The nanobody covers a patch of β-strands and their connecting turn, bordered by short helices and a loop, on a Flavobacterium protein containing a transcription elongation factor GreA/GreB C-terminal domain. This surface mixes exposed backbone, polar side chains and hydrophobic residues.

Target sequence: MNPIPTLTLNDYTILRDLIKNNTDARIAKEVNQLSSELNRAIIDKTDKPIAETIVQINSNVEVEDIKTGQKLKIKIVLPRESNVKEGKISVFAPLSVALIGFSKNDEVVWEMPAGVKNIKIVEVTN

Starting nanobody: QVKLEESGGGSVQAGGSLRLSCAASGHISRFNYMGWFRQVPGKEREGVARINRGDGSTWYADSVRDRFTISQDNAKNTVYLQMNSLKLEDTAIYYCTLETIDAATFSPAYIVWGQGTQVTVSS

Predicted complex (target, then binder):
């Protein structure tokens, strides 16, 4: 069972607005998965930053595929800021949806387009 | 175009050692990993070892842990697989690989395969 995600109220609001305004049917699965995670998330309504190890919009994240040992560094960004050459991936990318709201050292089981992946969050920098 | 040239395969008695080499040529800057798969006839190819071309971190399949060592010479775009304490079950065709990982899905996007080199371990 995956951990329970934690988001700031600001990130939650931004993500809900992006979901509401999405007209691209090609990413409907990722939109639905993200909506499901937001439904169960703990929302931190304080004005203070949440823990530095929690994956947020604009986080730099290093992940490891537990089965293969392969690692990847990404930055999670708003859709219009996406730039694959710079390692910036949209909040709607399947990997971003799998990570948002989780913490360093969490292990996540996630259904990707090519099948189920077991992911460890190795590092988060905010 | 990208080419992979394997060498160093052959026959060895159980308990022995072999060192495989693989030189990459062409435009390889897009690839994150270089490594080795192996295939026993009639079975699927399985990953053996990988090295991250950027930071040098390594991965090994459980079946070869502590017996095989992967290393790289980035100046020559070459990886090596030192295989020690070889067992009968290590008999296989060994394939050198280059891999690119798709960031959006965290999955292999493109794999270049070498033509393979036979390793045979006898008792």
């Amino acid at each position: 069972m995956n951990p329970i995600p934690t988001l700031t109220l600001n990130d939650y609001t931004i993500l809900r607005d992006l979901i509401k305004n999405n007209t691209d049917a090609r990413i409907a699965k990722e939109v639905n998965q993200l909506s499901s995670e937001l439904n169960r998330a703990i929302i931190d309504k304080t004005d203070k930053p949440i823990a530095e190890t929690i994956v947020q919009i604009n986080s730099n994240v290093e992940v490891e595929d537990i089965k293969t040992g392969q690692k990847l560094k990404i930055k999670i960004v708003l859709p219009r800021e996406s730039n694959v050459k710079e390692g910036k991936i949209s909040v709607f990318a399947p990997l971003s949806v799998a990570l948002i709201g989780f913490s360093k050292n969490d292990e996540v089981v996630w259904e990707m387009p090519a099948g189920v992946k077991n992911i460890k969050i190795v590092e988060v920098t905010n | 175009q990208v080419k992979l040239e394997e060498s160093g395969g052959g026959s060895v008695q159980a308990g022995g050692s072999l060192r495989l080499s693989c030189a990459a040529s062409g435009h390889i800057s897009r690839f994150n990993y270089m490594g080795w798969f192996r295939q026993v006839p009639g079975k699927e190819r399985e990953g053996v070892a990988r090295i991250n071309r950027g930071d040098g971190s390594t991965w090994y399949a459980d079946s070869v842990r502590d017996r095989f060592t992967i290393s790289q010479d980035n100046a020559k775009n070459t990886v090596y697989l030192q295989m020690n304490s070889l067992k009968l079950e290590d008999t296989a065709i060994y394939y050198c690989t280059l891999e690119t990982i798709d960031a959006a899905t965290f999955s292999p996007a493109y794999i270049v395969w070498g033509q393979g080199t036979q390793v045979t371990v006898s008792s």

Numbering is sequential along each chain and follows no antibody scheme. All structures and outcomes here are computed predictions, and none has been tested by experiment. Each variant is built on the best design so far, called the reference, which is initially the starting nanobody.

R50S, in CDR2, sends computed binding sharply down. Arg50 hydrogen-bonds to the backbone of target Thr68 and lies against target Gln70. Serine is probably too short to do either, and the variant has no reliable bound position.

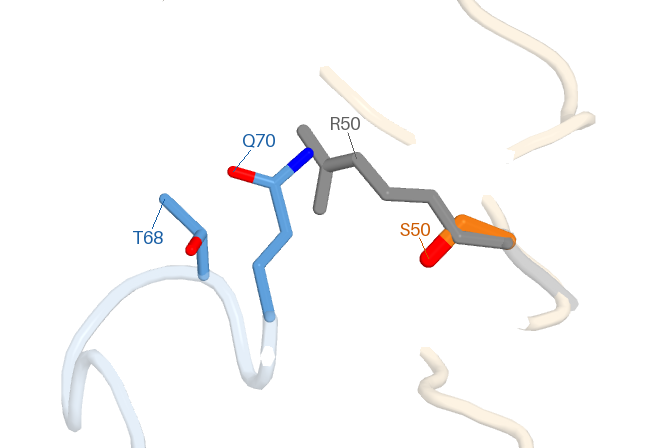
R50S overlaid on the reference pose near target Thr68 and Gln70, with the old side chain gray, the new one orange and target residues blue. Each close-up shows one of several predicted models, with close polar atoms joined by dashes; some don't hold up in repeat predictions, and the text doesn't count them.

Combining A103V, A104G and F106L in CDR3 gives a large predicted loss. In the reference, Ala103 grazes a hydrophobic patch, Ala104 pairs its backbone with that of target Leu95, and Phe106 nestles among target residues including Val63, Leu72, Leu95 and Ile119. Leucine may underfill that pocket and glycine may loosen the loop, but no dependable complex emerges to show this.

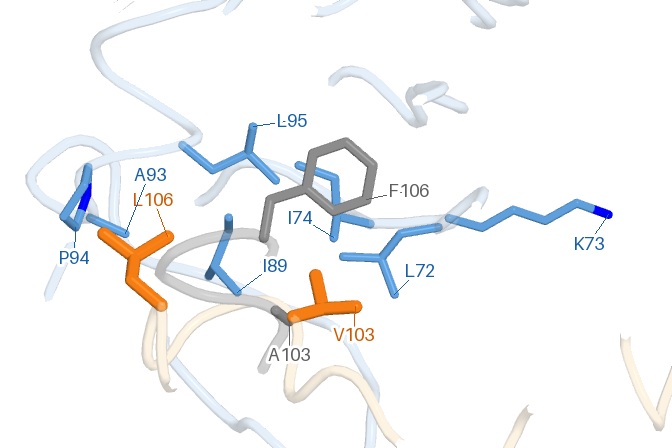
F106L and A103V on the reference pose, near target Leu72, Ile89 and Leu95.

With Y33R and R50E, computed binding falls steeply. Tyr33, in CDR1, normally rests on target Gln70 and bonds to the backbone of target Lys71. The variant replaces that ring and reverses the charge at binder position 50, possibly disturbing both contacts with the turn, and its placement is uncertain.

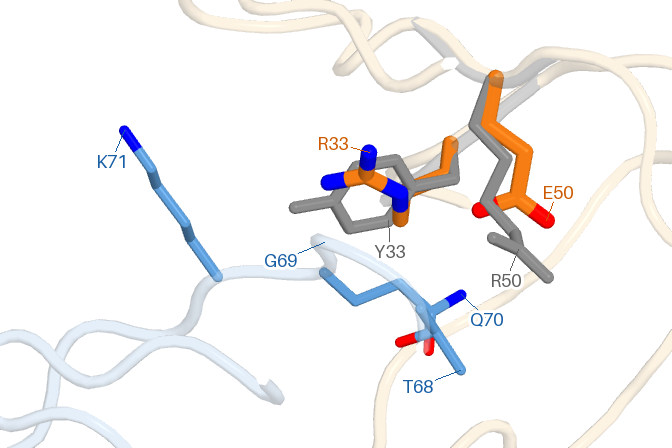
Y33R and R50E on the reference pose, beside target Thr68 to Lys71.

Y33E with S107W also brings a large predicted loss. A carboxylate replaces the ring against target Gln70, while a bulky indole replaces a serine that only brushes target Lys117. Either could explain why no convincing complex forms.

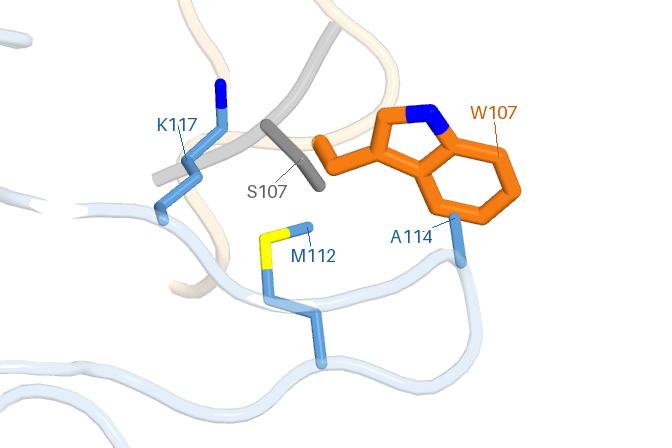
S107W near target Met112, Ala114 and Lys117.

F106Y alone takes computed binding far down. The sole addition is a hydroxyl, yet the binder no longer docks reliably. The pocket around target Val63, Leu72 and Ile119 probably lacks room or a bonding partner for a polar tip.

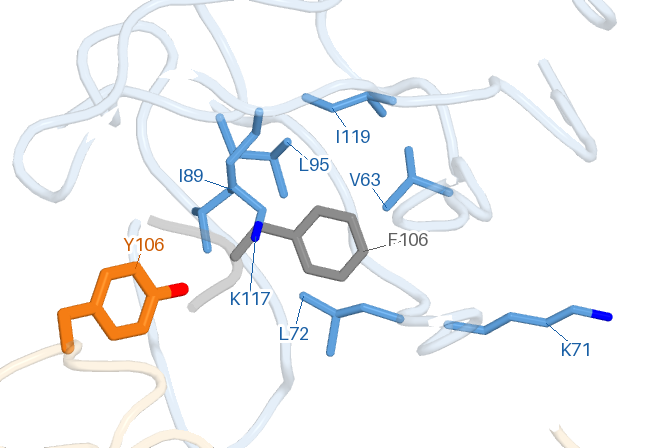
F106Y on the reference pose, among target Val63, Leu72, Leu95 and Ile119.

Together, Y33F, I101V and D102S cause a heavy predicted loss. Phenylalanine lacks the hydroxyl that Tyr33 can offer the backbone of target Lys71, and the other changes shorten residues lightly touching target Leu72. The modelled complex is too uncertain to separate their effects.

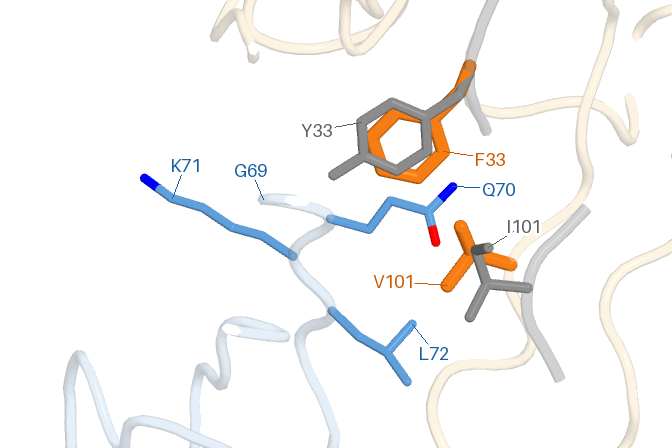
I101V and Y33F on the reference pose, beside target Gly69 to Leu72.

A103F lowers computed binding, though less severely. Ala103 just reaches target Leu72, Ile74, Ile89 and Leu95. A phenyl ring matches their chemistry but may be too large, and the variant's position is poorly defined.

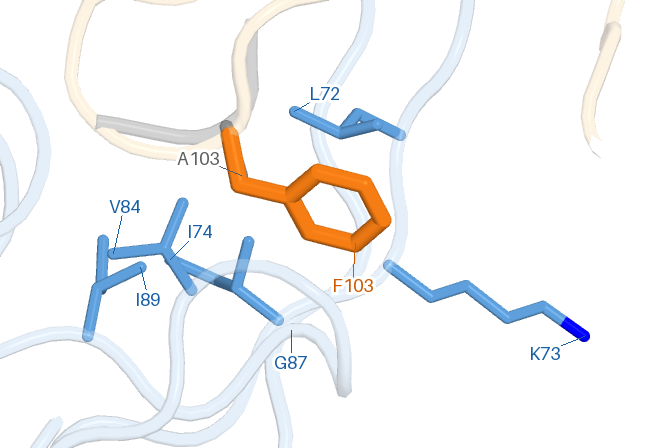
A103F near target Leu72, Ile74, Val84 and Ile89.

E99N yields a large predicted gain and becomes the reference. Asn99 keeps the hydrogen bond that glutamate makes to target Gln70, and binder Tyr110 adds another, while binder Trp59 and Phe106 ease away from target Gly69 and Gln70 respectively. A shorter side chain may fit better beside the glutamine.

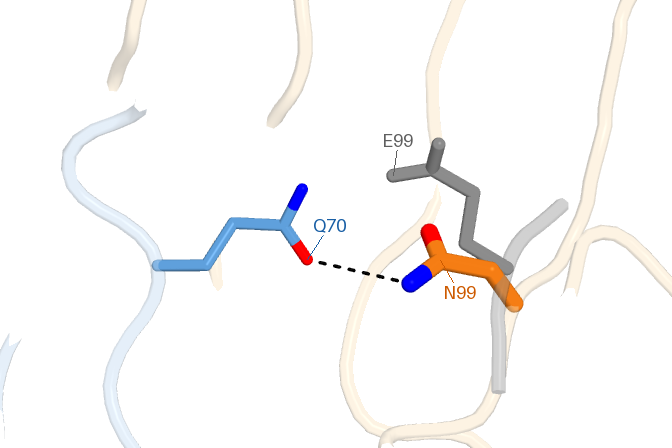
E99N beside target Gln70.

Adding N99D, A103P and A104K drives computed binding far down. These changes put a charge beside target Gln70, stiffen CDR3 and enlarge the residue whose backbone pairs with target Leu95. With no trustworthy bound structure, the cause stays unresolved.

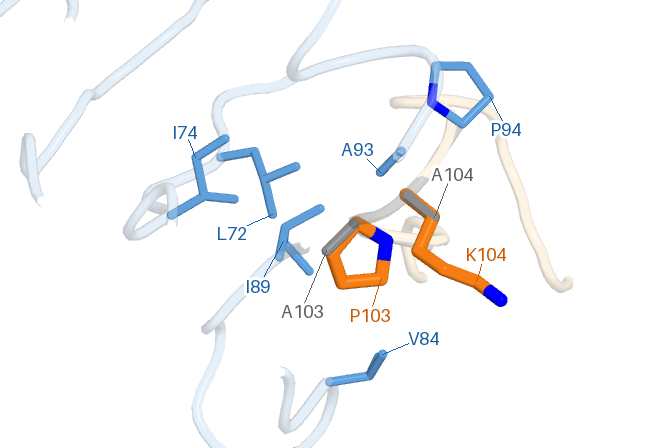
A104K and A103P near target Val84, Ile89, Ala93 and Pro94.

I101L produces a large predicted loss. Leucine keeps isoleucine's contact with target Leu72 and also reaches target Gln70, whose bond to binder Tyr110 disappears. That exchange may be costly in this background, but the contacts hardly explain so large a drop.

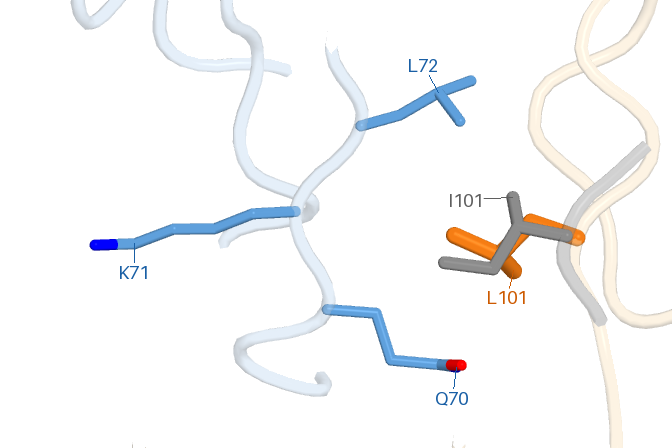
I101L beside target Gln70, Lys71 and Leu72.

With Y33S, R53I and A103P, computed binding goes up, and all three enter the reference. Ser33 hydrogen-bonds to target Gln70, which loses its bond to binder Tyr110. Binder Asn52 now bonds to the backbone of target Gly69 and Lys71, perhaps using space that tyrosine vacates. Pro103 sits against target Val84 and Ile89, while position 53 makes no lasting contact before or after. No single change can be credited.

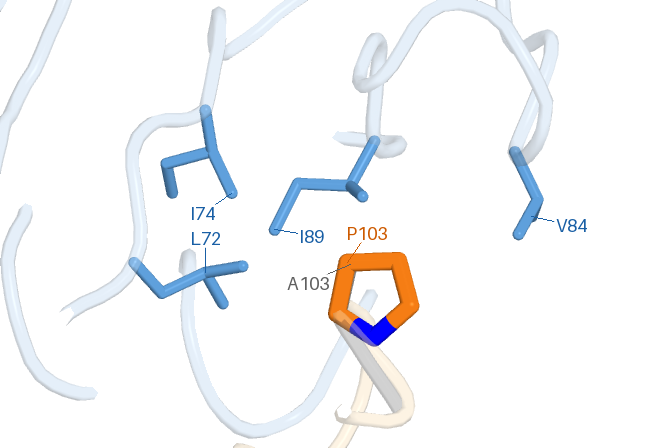
A103P among target Leu72, Ile74, Val84 and Ile89.

W59Q cuts computed binding sharply. Trp59 spreads across the turn at target Lys67, Thr68 and Gly69, whereas glutamine reaches only the glycine. The turn appears to suit a broad, flat side chain.

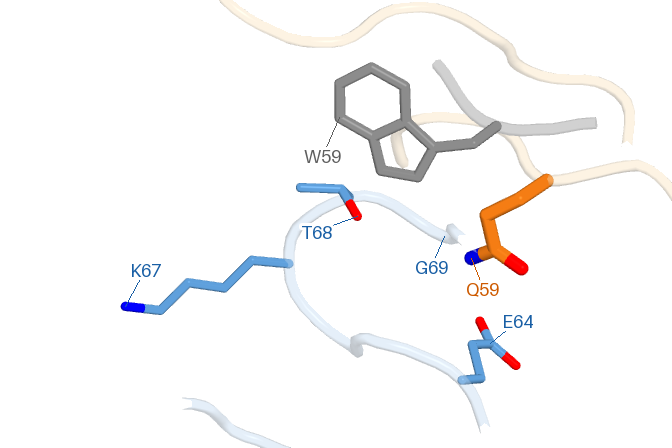
W59Q beside target Lys67, Thr68 and Gly69.

The result of N99D, A104K and A109S is a predicted loss. Asp99 still bonds to target Gln70, Lys104 keeps its backbone pairing and adds contact with target Val84 and Ala93, and position 109 stays clear of the interface. However, binder Ser33 and Asn52 lose their bonds to target Gln70 and Gly69 respectively, which may outweigh the added packing.

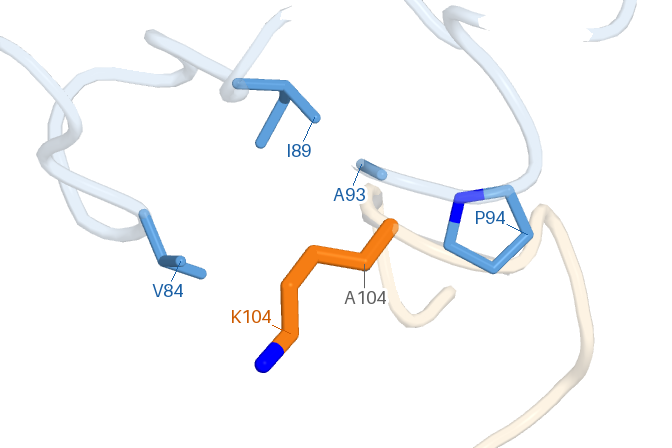
A104K near target Val84, Ile89, Ala93 and Pro94.

Pairing N52S with P103R leads to a large predicted loss. Serine gives up asparagine's bonds to the backbone of target Gly69 and Lys71, and binder Asp55 loses a salt bridge to that lysine. Arg103 reaches target Leu72 and the backbone of target Lys85 but abandons proline's contacts with Val84 and Ile89. Either change could be responsible.

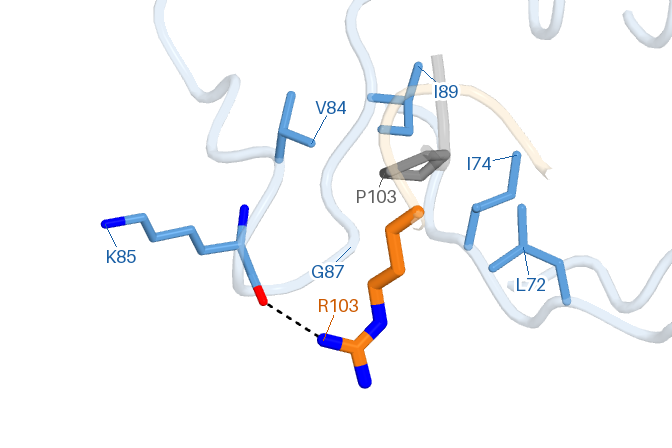
P103R near target Leu72, Val84, Lys85 and Ile89.

After F106Q, computed binding plunges. A flexible amide replaces the ring enclosed by target Val63, Leu72, Leu95 and Ile119, and no credible docking remains. As with tyrosine, the pocket seems to reject a polar group.

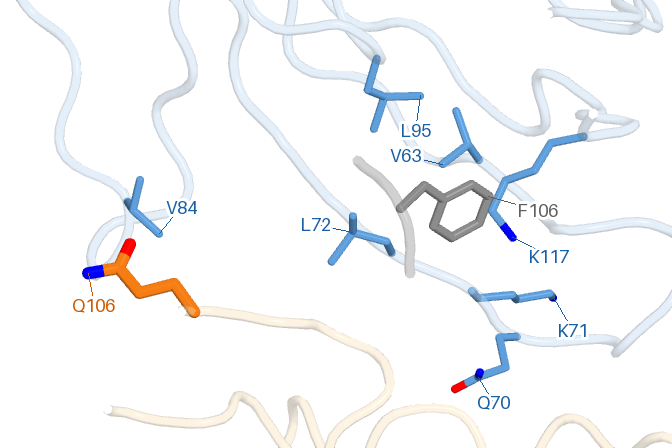
F106Q on the reference pose, among target Val63, Leu72, Leu95 and Lys117.

S33I with T105N incurs a steep predicted loss. Isoleucine cannot supply serine's hydrogen bond to target Gln70, and asparagine only skims target Pro113, where threonine rests closely. Binder Asn52 also loses its bonds to the target backbone. Both sides of the interface seem to loosen, despite a new bond from binder Trp59 to the backbone of target Thr68.

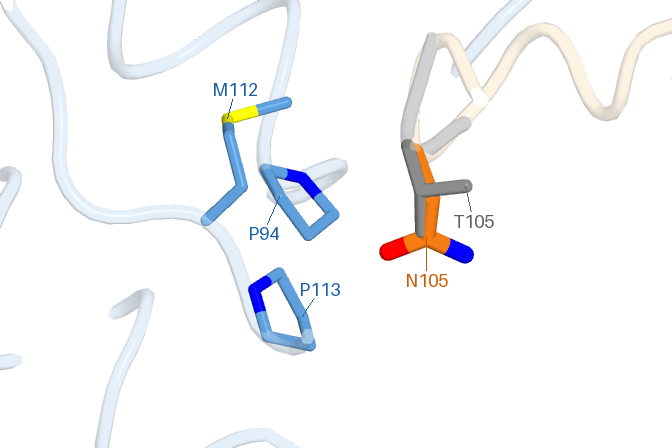
T105N near target Pro94, Met112 and Pro113.

N99D and I101L together raise computed binding, making this variant the reference. Asp99 keeps the bond to target Gln70, and Leu101 keeps the packing on target Gln70 and Leu72. Binder Phe37 and Arg50 gain contact with target Thr68 and Gly69 respectively, and binder Ser57 bonds to target Lys71, while the hydrogen bonds from binder Ser33 and Asn52 disappear. Both changes appear in earlier losses, I101L on its own, so their value probably depends on the surrounding residues.

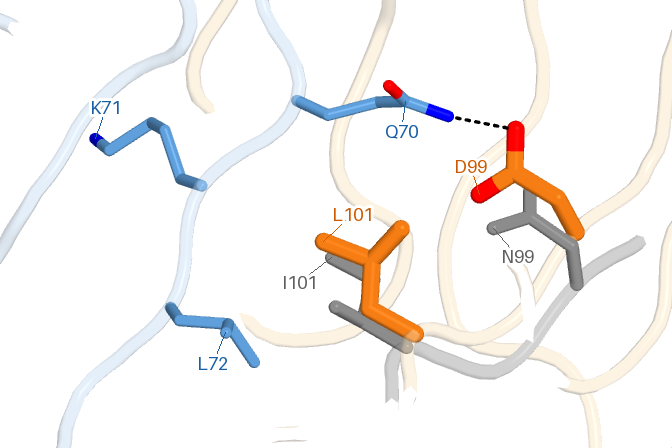
I101L and N99D beside target Gln70, Lys71 and Leu72.

This reference is the best design overall, with a confidently modelled interface and a large predicted gain over the start. Relative to the starting nanobody, it carries Y33S, R53I, E99D, I101L and A103P.

Final nanobody: QVKLEESGGGSVQAGGSLRLSCAASGHISRFNSMGWFRQVPGKEREGVARINIGDGSTWYADSVRDRFTISQDNAKNTVYLQMNSLKLEDTAIYYCTLDTLDPATFSPAYIVWGQGTQVTVSS

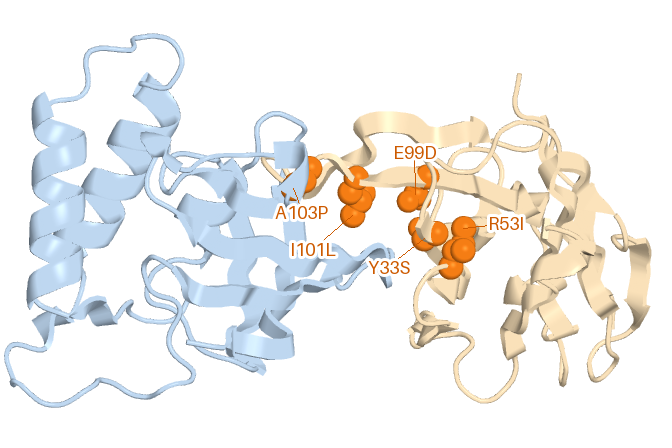
The final complex, with the target pale blue, the binder pale orange and side chains that differ from the start as orange spheres.

The predictions favor a binder that fills the pocket around target Val63, Leu72, Leu95 and Ile119 with Phe106, and covers the target's Lys67 to Gln70 turn with the long Arg50 and the broad Trp59. Beside the pocket, binder Ala104 pairs with the backbone of target Leu95, Thr105 rests on target Pro113, and the compact Pro103 meets target Val84. Target Gln70 appears to prefer a short hydrogen-bonding partner at binder position 99, either asparagine or, in the final combination, aspartate, next to a branched aliphatic residue at 101.

The clearest changes to avoid in the binder are a polar group at 106, a much smaller side chain at 50 or 59, and bulk at 103. Binder positions 33, 99, 101 and 103 are best judged in combination, since a change that accompanies a predicted loss in one setting can be part of a gain in another.